The target is a HEPN domain protein: MTEKETRGAVKYWEITAKRDYDTMLGLFKIKRYPESLFFGHIVLEKTLKGLVVQETGEQAPFTHDLIRLAKLTKISLNKNELDLLKTISAFNIRARYPEQKLKLYKICTEKYTKDKLEKITKLYKSLCQNQKQ

The starting binder is a nanobody: QVQLQESGGGLVQPGGSLRLSCAASGFTISTTDMRWYRQAPGEEREFVAFIVSLLDTTNYADSVKGRFTISRDNGKNTLYLQMNSLKPEDTAVYFCVADLPGLTRSWGQGTQVTVSS

Computed backbone of the complex, before any changes:
């Protein structure tokens, strides 16, 4: 891609990730806890895709695999951050199936959800520090 | 029109305390991620603290952890930074910052904090 095309693609991912971040927090406020965590996955996916485009100068791969995306950015993540990505990926899969989604309503208490969202938010903001202007 | 007005800066001795205020208008502070940054003479702007909208989760730069506390009063639409155990290296202009939609950050004019004996 040209430099202009690369910057535009990065901006697309950054802007849409920020919109979904705001949605994630709004869903928490109205007590939609599994839905909030699902948007947490989307926020991190889009943020990582923007960083992949920034690193490679190429379109981000079509994938929901957060670990794969993180590796393509060449940003080092610690064990806690990697464990968070694995946990969030599991929510995305379980939310696709009605039976699993009903179980998520019971697991995702306010306390559980807030704990995960705090970690997601810290990782999101840390990843944003790697974004070039 | 978004505006951020800092106040509460001044001259204090090492070990002293100050509380900075940031009055916000044109948006609702309770639904906005808010930050404090500082800039010492000849230095780049440095992250100090943030508070996440709706979660109230806070985070601090290592240099200020345990000494500074970010908080807000949603009824007054005002952000605070309580600064305790101040050191000469805390001398800087302190900025209130709002993370607005569309990746826009709005910055206040800043308030000077000087820590000197």
């Amino acid at each position: 891609m040209t430099e202009k095309e690369t910057r535009g693609a990065v901006k697309y991912w950054e802007i849409t990730a920020k919109r979904d971040y705001d949605t994630m927090l709004g869903l928490f406020k109205i007590k939609r806890y599994p839905e909030s965590l699902f948007f947490g996955h989307i926020v991190l996916e889009k943020t990582l895709k923007g960083l992949v485009v920034q690193e490679t100068g190429e379109q981000a791969p079509f994938t929901h695999d957060l670990i794969r995306l993180a590796k393509l950015t060449k940003i080092s993540l610690n064990k806690n951050e990697l464990d968070l990505l694995k946990t969030i990926s599991a929510f995305n899969i379980r939310a696709r199936y009605p039976e699993q989604k009903l179980k998520l309503y019971k697991i995702c208490t306010e306390k559980y959800t807030k704990d995960k969202l705090e970690k997601i938010t810290k990782l999101y903001k840390s990843l944003c520090q790697n974004q070039k202007q | 029109q978004v505006q951020l007005q800092e106040s509460g800066g001044g001259l204090v001795q090492p070990g002293g305390s100050l509380r900075l205020s940031c009055a916000a208008s044109g948006f609702t502070i309770s639904t906005t991620d808010m930050r404090w940054y500082r800039q010492a003479p000849g230095e780049e702007r440095e992250f100090v603290a943030f508070i996440v909208s709706l979660l109230d989760t806070t985070n601090y730069a290592d240099s200020v952890k345990g000494r500074f506390t970010i908080s807000r009063d949603n009824g007054k639409n005002t952000l605070y930074l309580q600064m305790n155990s101040l050191k000469p290296e805390d001398t800087a202009v302190y900025f209130c910052v709002a993370d607005l939609p569309g990746l826009t950050r709005s910055w206040g004019q800043g308030t000077q904090v000087t820590v000197s004996s």

The site is helical, with a hydrophobic patch (target Y21, L25, F28 and L117) amid lysines and glutamates. The nanobody's CDR2 loop covers much of this patch, CDR1 meets target Y21 and K125, and CDR3 reaches target E14, I15, K18 and K125.

Numbering is sequential along each chain, and residues belong to the binder unless marked as the target's. All structures and binding effects described here are computed predictions, and none has been measured.

## Candidate 1

Problem: What does L54→D + P101→T do to the starting design?

Solution: It is predicted to be severely damaging. Originally, L54 rests against target L25 and K29, while P101 grazes target K18. The variant has no reliable pose. Placing a charge beside target L25 may be costly, but either mutation could be responsible.

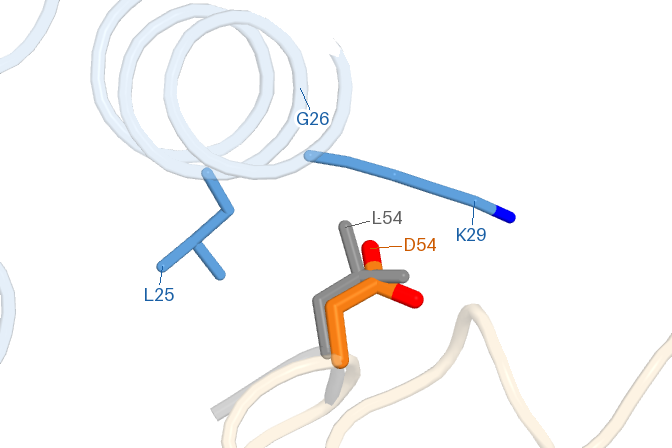
L54→D is overlaid on the earlier pose near target L25 and K29, with the old side chain gray, the new orange and target residues blue. Dashes in these pictures mark polar contacts in a single prediction; the discussion ignores those that don't recur across predictions.

## Candidate 2

Problem: How does L103→D fare in CDR3?

Solution: It is expected to reduce affinity sharply. Leucine lies against target E14, I15 and K18, whereas aspartate leaves the binding mode uncertain. It probably sacrifices hydrophobic contact and repels target E14, despite the lysine nearby.

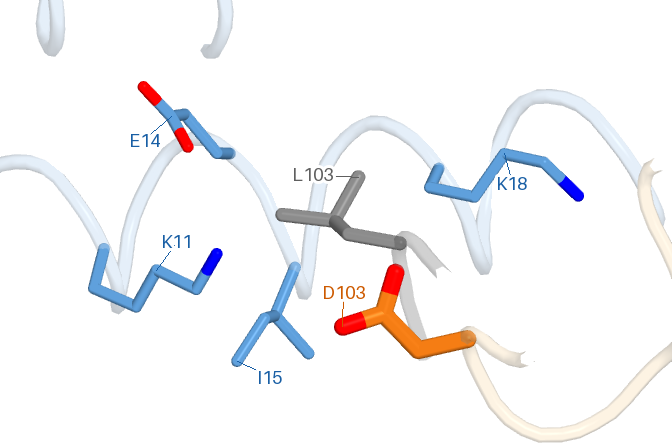
L103→D is shown with target K11, E14, I15 and K18.

## Candidate 3

Problem: What follows from S53→R + L100→F?

Solution: The pair is expected to hurt badly. S53 only brushes target L25, as L100 does target K18. Both replacements are larger and might crowd the interface, though no dependable pose emerges to show this.

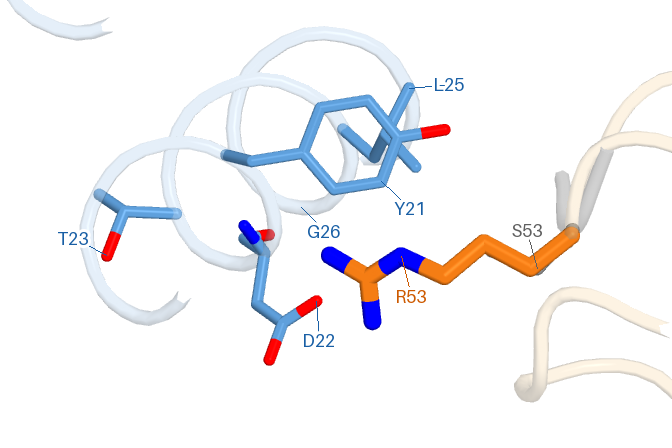
S53→R is overlaid on the earlier pose near target Y21, D22 and L25.

## Candidate 4

Problem: What is the effect of L55→F in CDR2?

Solution: This is predicted to be damaging. L55 nestles among target L25, F28 and L117, and its backbone hydrogen-bonds to target K114. The variant cannot be placed confidently. Since phenylalanine is also hydrophobic, shape probably matters here.

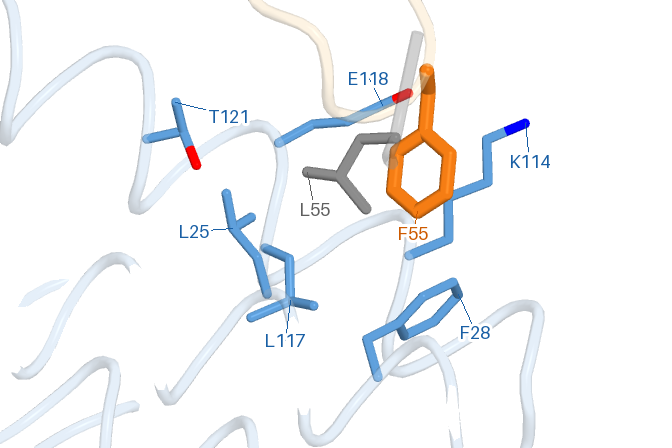
L55→F is shown with target L25, F28, K114 and L117.

## Candidate 5

Problem: How does L54→I + L100→G compare with the start?

Solution: It is expected to enhance affinity and becomes the running best. I54 keeps leucine's contacts with target L25 and K29. Where L100 grazes target K18, G100 makes a backbone hydrogen bond to it, although L103 loses contact with that lysine. Glycine's flexibility may let the backbone approach, but neither mutation is tested alone.

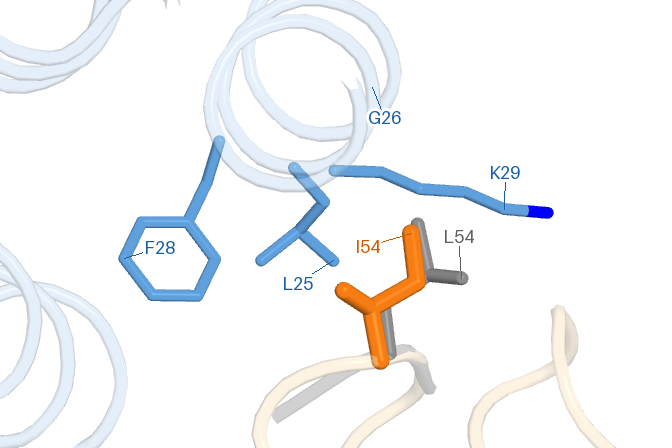
L54→I is shown with target L25, F28 and K29.

## Candidate 6

Problem: With I54 and G100 carried forward, what does I54→L + G102→L do?

Solution: It is expected to hurt. Position 54 still meets target L25 and K29, position 102 trades a faint contact with target K18 for one with target I15, and L103 regains target K18. These contacts do not explain the decline.

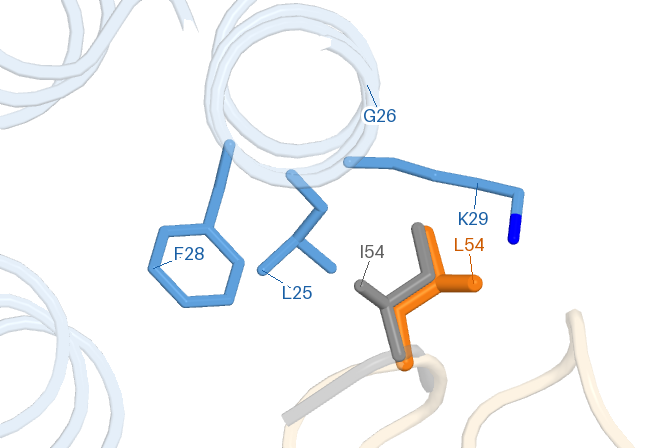
I54→L is shown with target L25, F28 and K29.

## Candidate 7

Problem: What happens with L55→A + L103→I?

Solution: The combination is predicted to be highly damaging. In the running best, L55 contacts target L25, F28, L117 and E118, while L103 contacts target E14 and I15. No trustworthy pose remains. Alanine may leave a cavity, and isoleucine's branching may fit poorly.

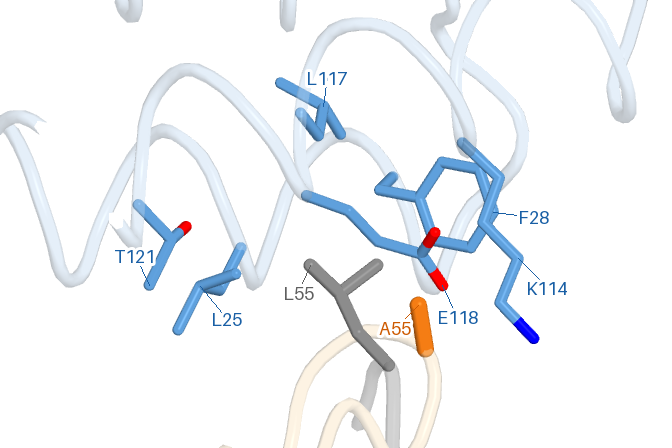
L55→A is overlaid on the earlier pose near target L25, F28 and L117.

## Candidate 8

Problem: How does T31→D fare in CDR1?

Solution: It is predicted to be tolerated, with no clear gain, and is not kept. A glancing contact with target K29 becomes a salt bridge. The cost of drawing both charges away from water may cancel their attraction.

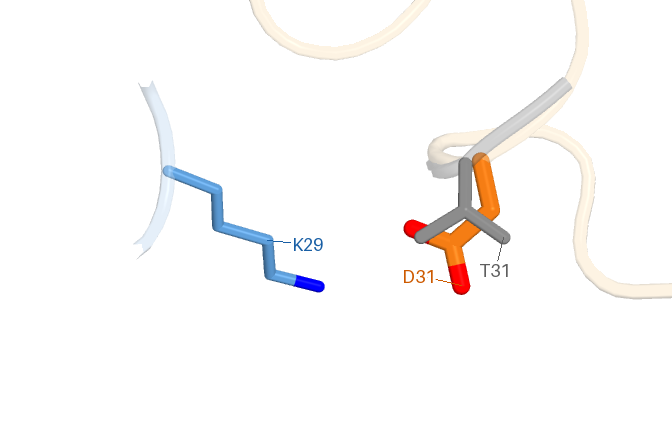
T31→D is shown with target K29.

## Candidate 9

Problem: What comes of T32→Y + T57→V?

Solution: The pair is expected to reduce affinity. Neither residue at position 32 contacts the target steadily. Valine still touches target E118 but lacks threonine's hydroxyl, so their hydrogen bond disappears. That loss is a plausible cause, although Y32 may contribute, and renewed contact between L103 and target K18 does not compensate.

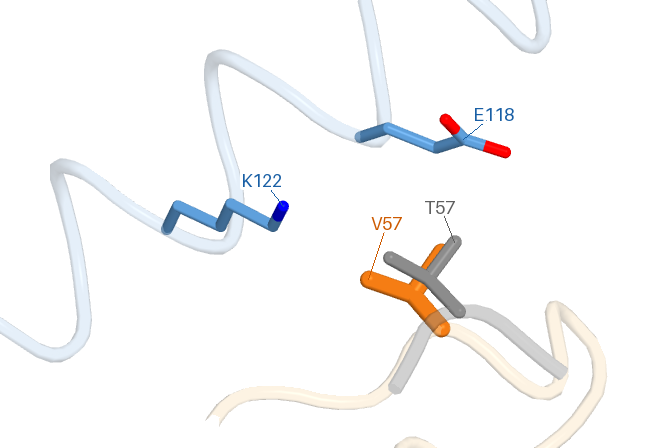
T57→V is shown with target E118 and K122.

## Candidate 10

Problem: What does F50→W do in CDR2?

Solution: It is predicted to be advantageous, and W50 joins I54 and G100 in the running best. Phenylalanine lies against target K125, while tryptophan reaches target K122 as well. Its broader ring probably covers more of the lysines' hydrocarbon stems, which offer packing surface despite their charged tips.

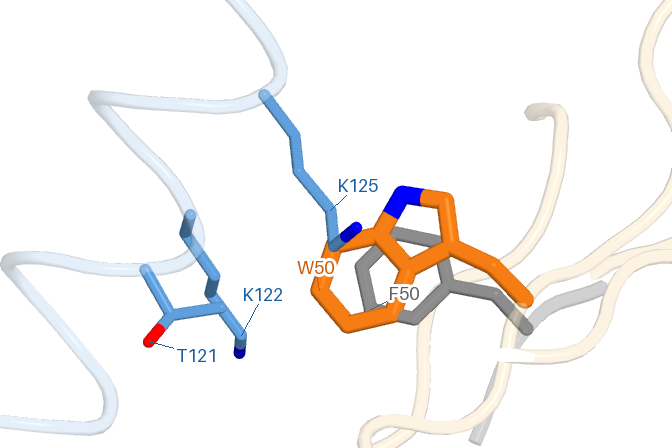
F50→W is shown with target T121, K122 and K125.

## Candidate 11

Problem: How does the running best respond to I54→V + L55→K?

Solution: This is expected to hurt greatly. I54 and L55 cover the patch around target L25, and replacing them leaves no credible pose. Valine shortens the reach at 54, while lysine may bury a charge at 55. Their effects cannot be separated.

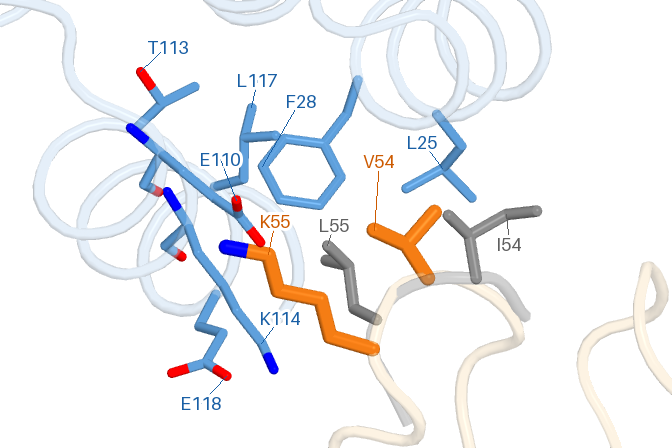
I54→V + L55→K is overlaid on the earlier pose near target L25, F28, L117 and E118.

## Candidate 12

Problem: What is the effect of T57→R + G102→F?

Solution: It is predicted to be strongly damaging. T57 hydrogen-bonds to target E118, and G102 skims target K18. Arginine could in principle pair with that glutamate, yet the variant has no convincing pose. Bulk at either position may be the obstacle.

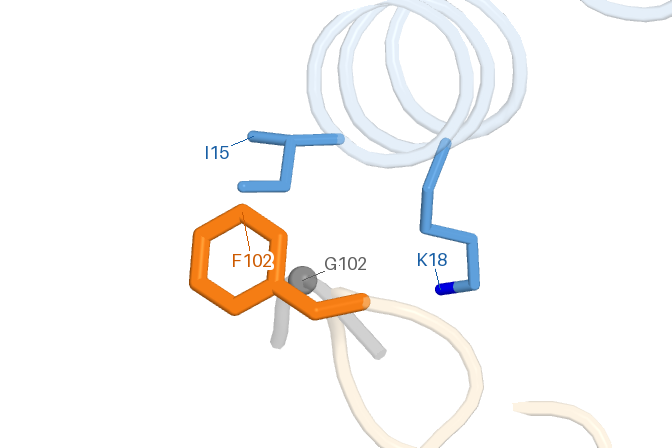
G102→F is shown with target I15 and K18.

## Candidate 13

Problem: What happens with L55→H?

Solution: Histidine is expected to reduce affinity steeply. Leucine's fit against target L25, F28, L117 and E118 gives way to an uncertain arrangement. A flat, polar ring probably suits this largely oily surface poorly.

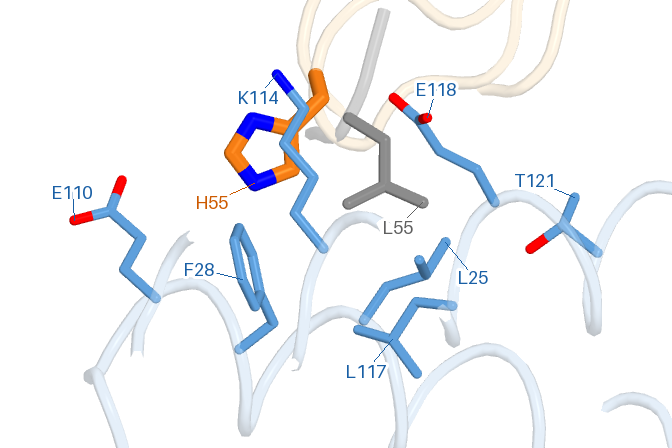
L55→H is overlaid on the earlier pose near target L25, F28, L117 and E118.

## Candidate 14

Problem: How does V52→T + L103→A fare?

Solution: It is predicted to be damaging. V52 sits against target L25 and T121, whereas threonine only grazes target Y21, T121 and K125. L103 spans target K11, E14 and I15, but alanine retains only the glutamate. Reduced packing in either loop could explain the outcome.

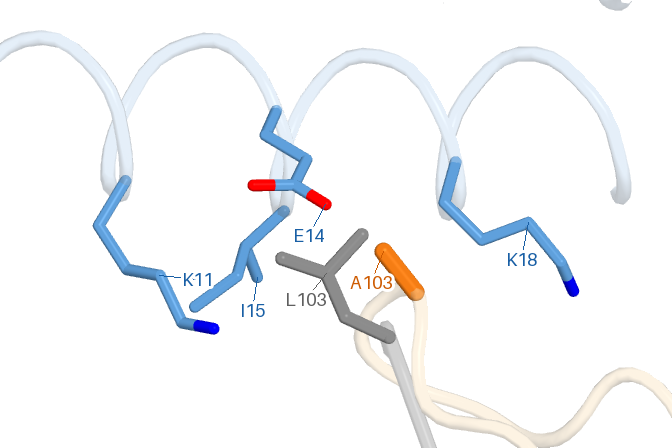
L103→A is shown with target K11, E14, I15 and K18.

## Candidate 15

Problem: What follows from D33→S + G100→N?

Solution: Together they are expected to hurt severely. D33 hydrogen-bonds to target Y21 and forms a salt bridge with target K125, while G100's backbone bonds to target K18. The variant's placement is unresolved. Serine removes the charge and asparagine may restrict the loop, so both are suspects.

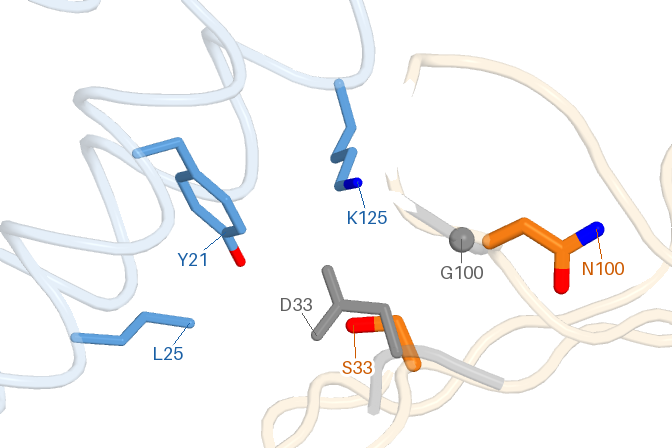
D33→S + G100→N is shown with target Y21, L25 and K125.

## Candidate 16

Problem: What does D33→E do?

Solution: It is predicted to be very damaging. Glutamate preserves the interactions with target Y21 and K125. Elsewhere, however, V52 loses target L25, I54 loses target K29, and D99 loses its salt bridge to target K125. The longer side chain may keep its own partners by nudging the binder out of position.

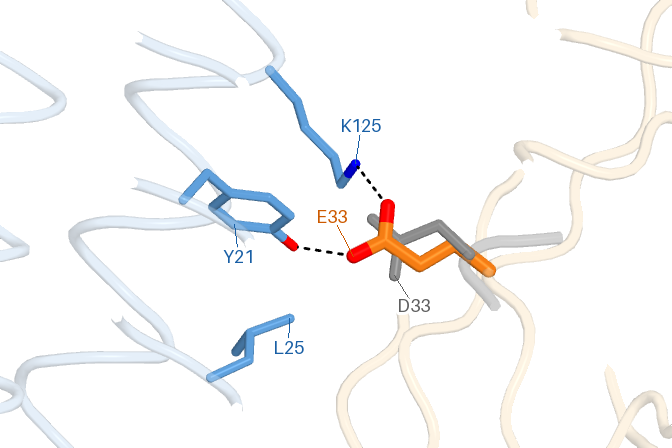
D33→E is shown with target Y21, L25 and K125.

## Candidate 17

Problem: What comes of S53→A + L55→F?

Solution: The pair is expected to reduce affinity greatly. A53 brushes target L25 as serine does. F55 keeps leucine's partners and adds target K114, while I54 gains target F28. The added contacts do not explain the result, though it agrees with the earlier setback for L55→F alone.

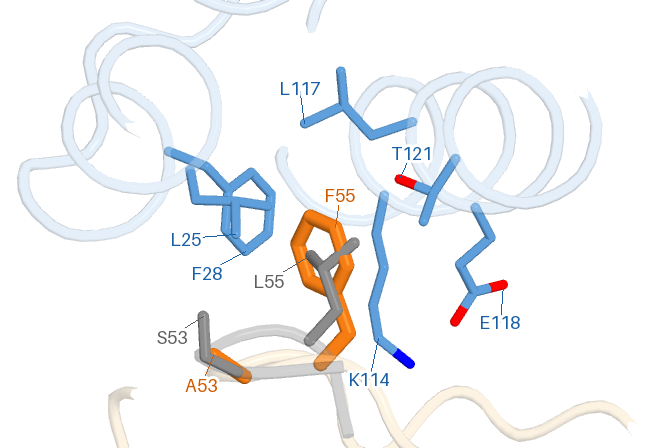
S53→A + L55→F is shown with target L25, F28, K114 and L117.

## Candidate 18

Problem: How does V52→Y + L103→S fare?

Solution: It is predicted to be highly damaging. V52 meets target L25 and T121, and L103 meets target K11, E14 and I15, but the variant yields no reliable pose. Tyrosine may be too large for its place, and serine too small and polar.

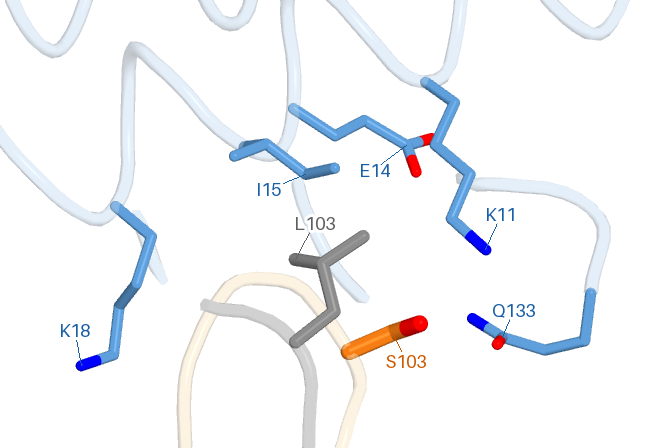
L103→S is overlaid on the earlier pose near target K11, E14 and I15.

## What the target wants

The best design carries F50→W + L54→I + L100→G. It is predicted to be far better than the start, with moderate confidence in its modelled interface.

Its sequence is: QVQLQESGGGLVQPGGSLRLSCAASGFTISTTDMRWYRQAPGEEREFVAWIVSILDTTNYADSVKGRFTISRDNGKNTLYLQMNSLKPEDTAVYFCVADGPGLTRSWGQGTQVTVSS

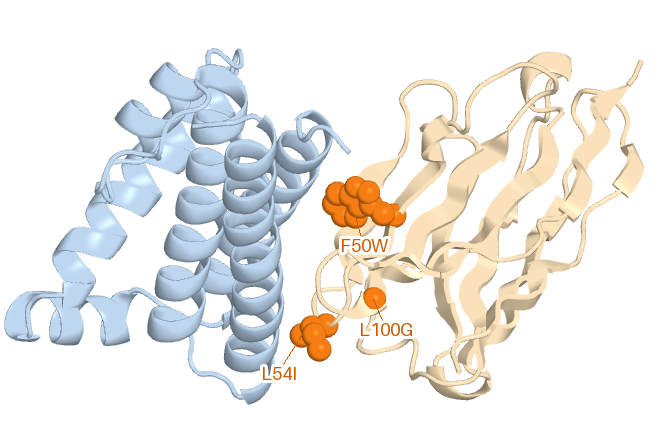
The final complex shows the target in pale blue, the binder in pale orange and the mutated side chains as orange spheres.

The predictions favor an aliphatic CDR2 surface around target L25: compact valine at 52, isoleucine at 54, and leucine at 55, which also reaches target F28 and L117. They also favor a broad aromatic ring at 50 against target K122 and K125, and leucine at 103 against target K11, E14 and I15.

Around this packing, the favored design keeps short polar groups. D33 engages target Y21 and K125, D99 pairs with the same lysine, and T57 offers a hydroxyl to target E118. Glycine at 100 contributes a backbone hydrogen bond to target K18.

The predictions argue against rings at 55, aspartate at 103 and a longer acid at 33. Paired mutations also suggest avoiding charge at 54 or 55, and bulk at 52, 53, 57, 100 or 102. An extra contact or salt bridge does not by itself improve predicted binding, so judge each mutation by the fit of the whole interface.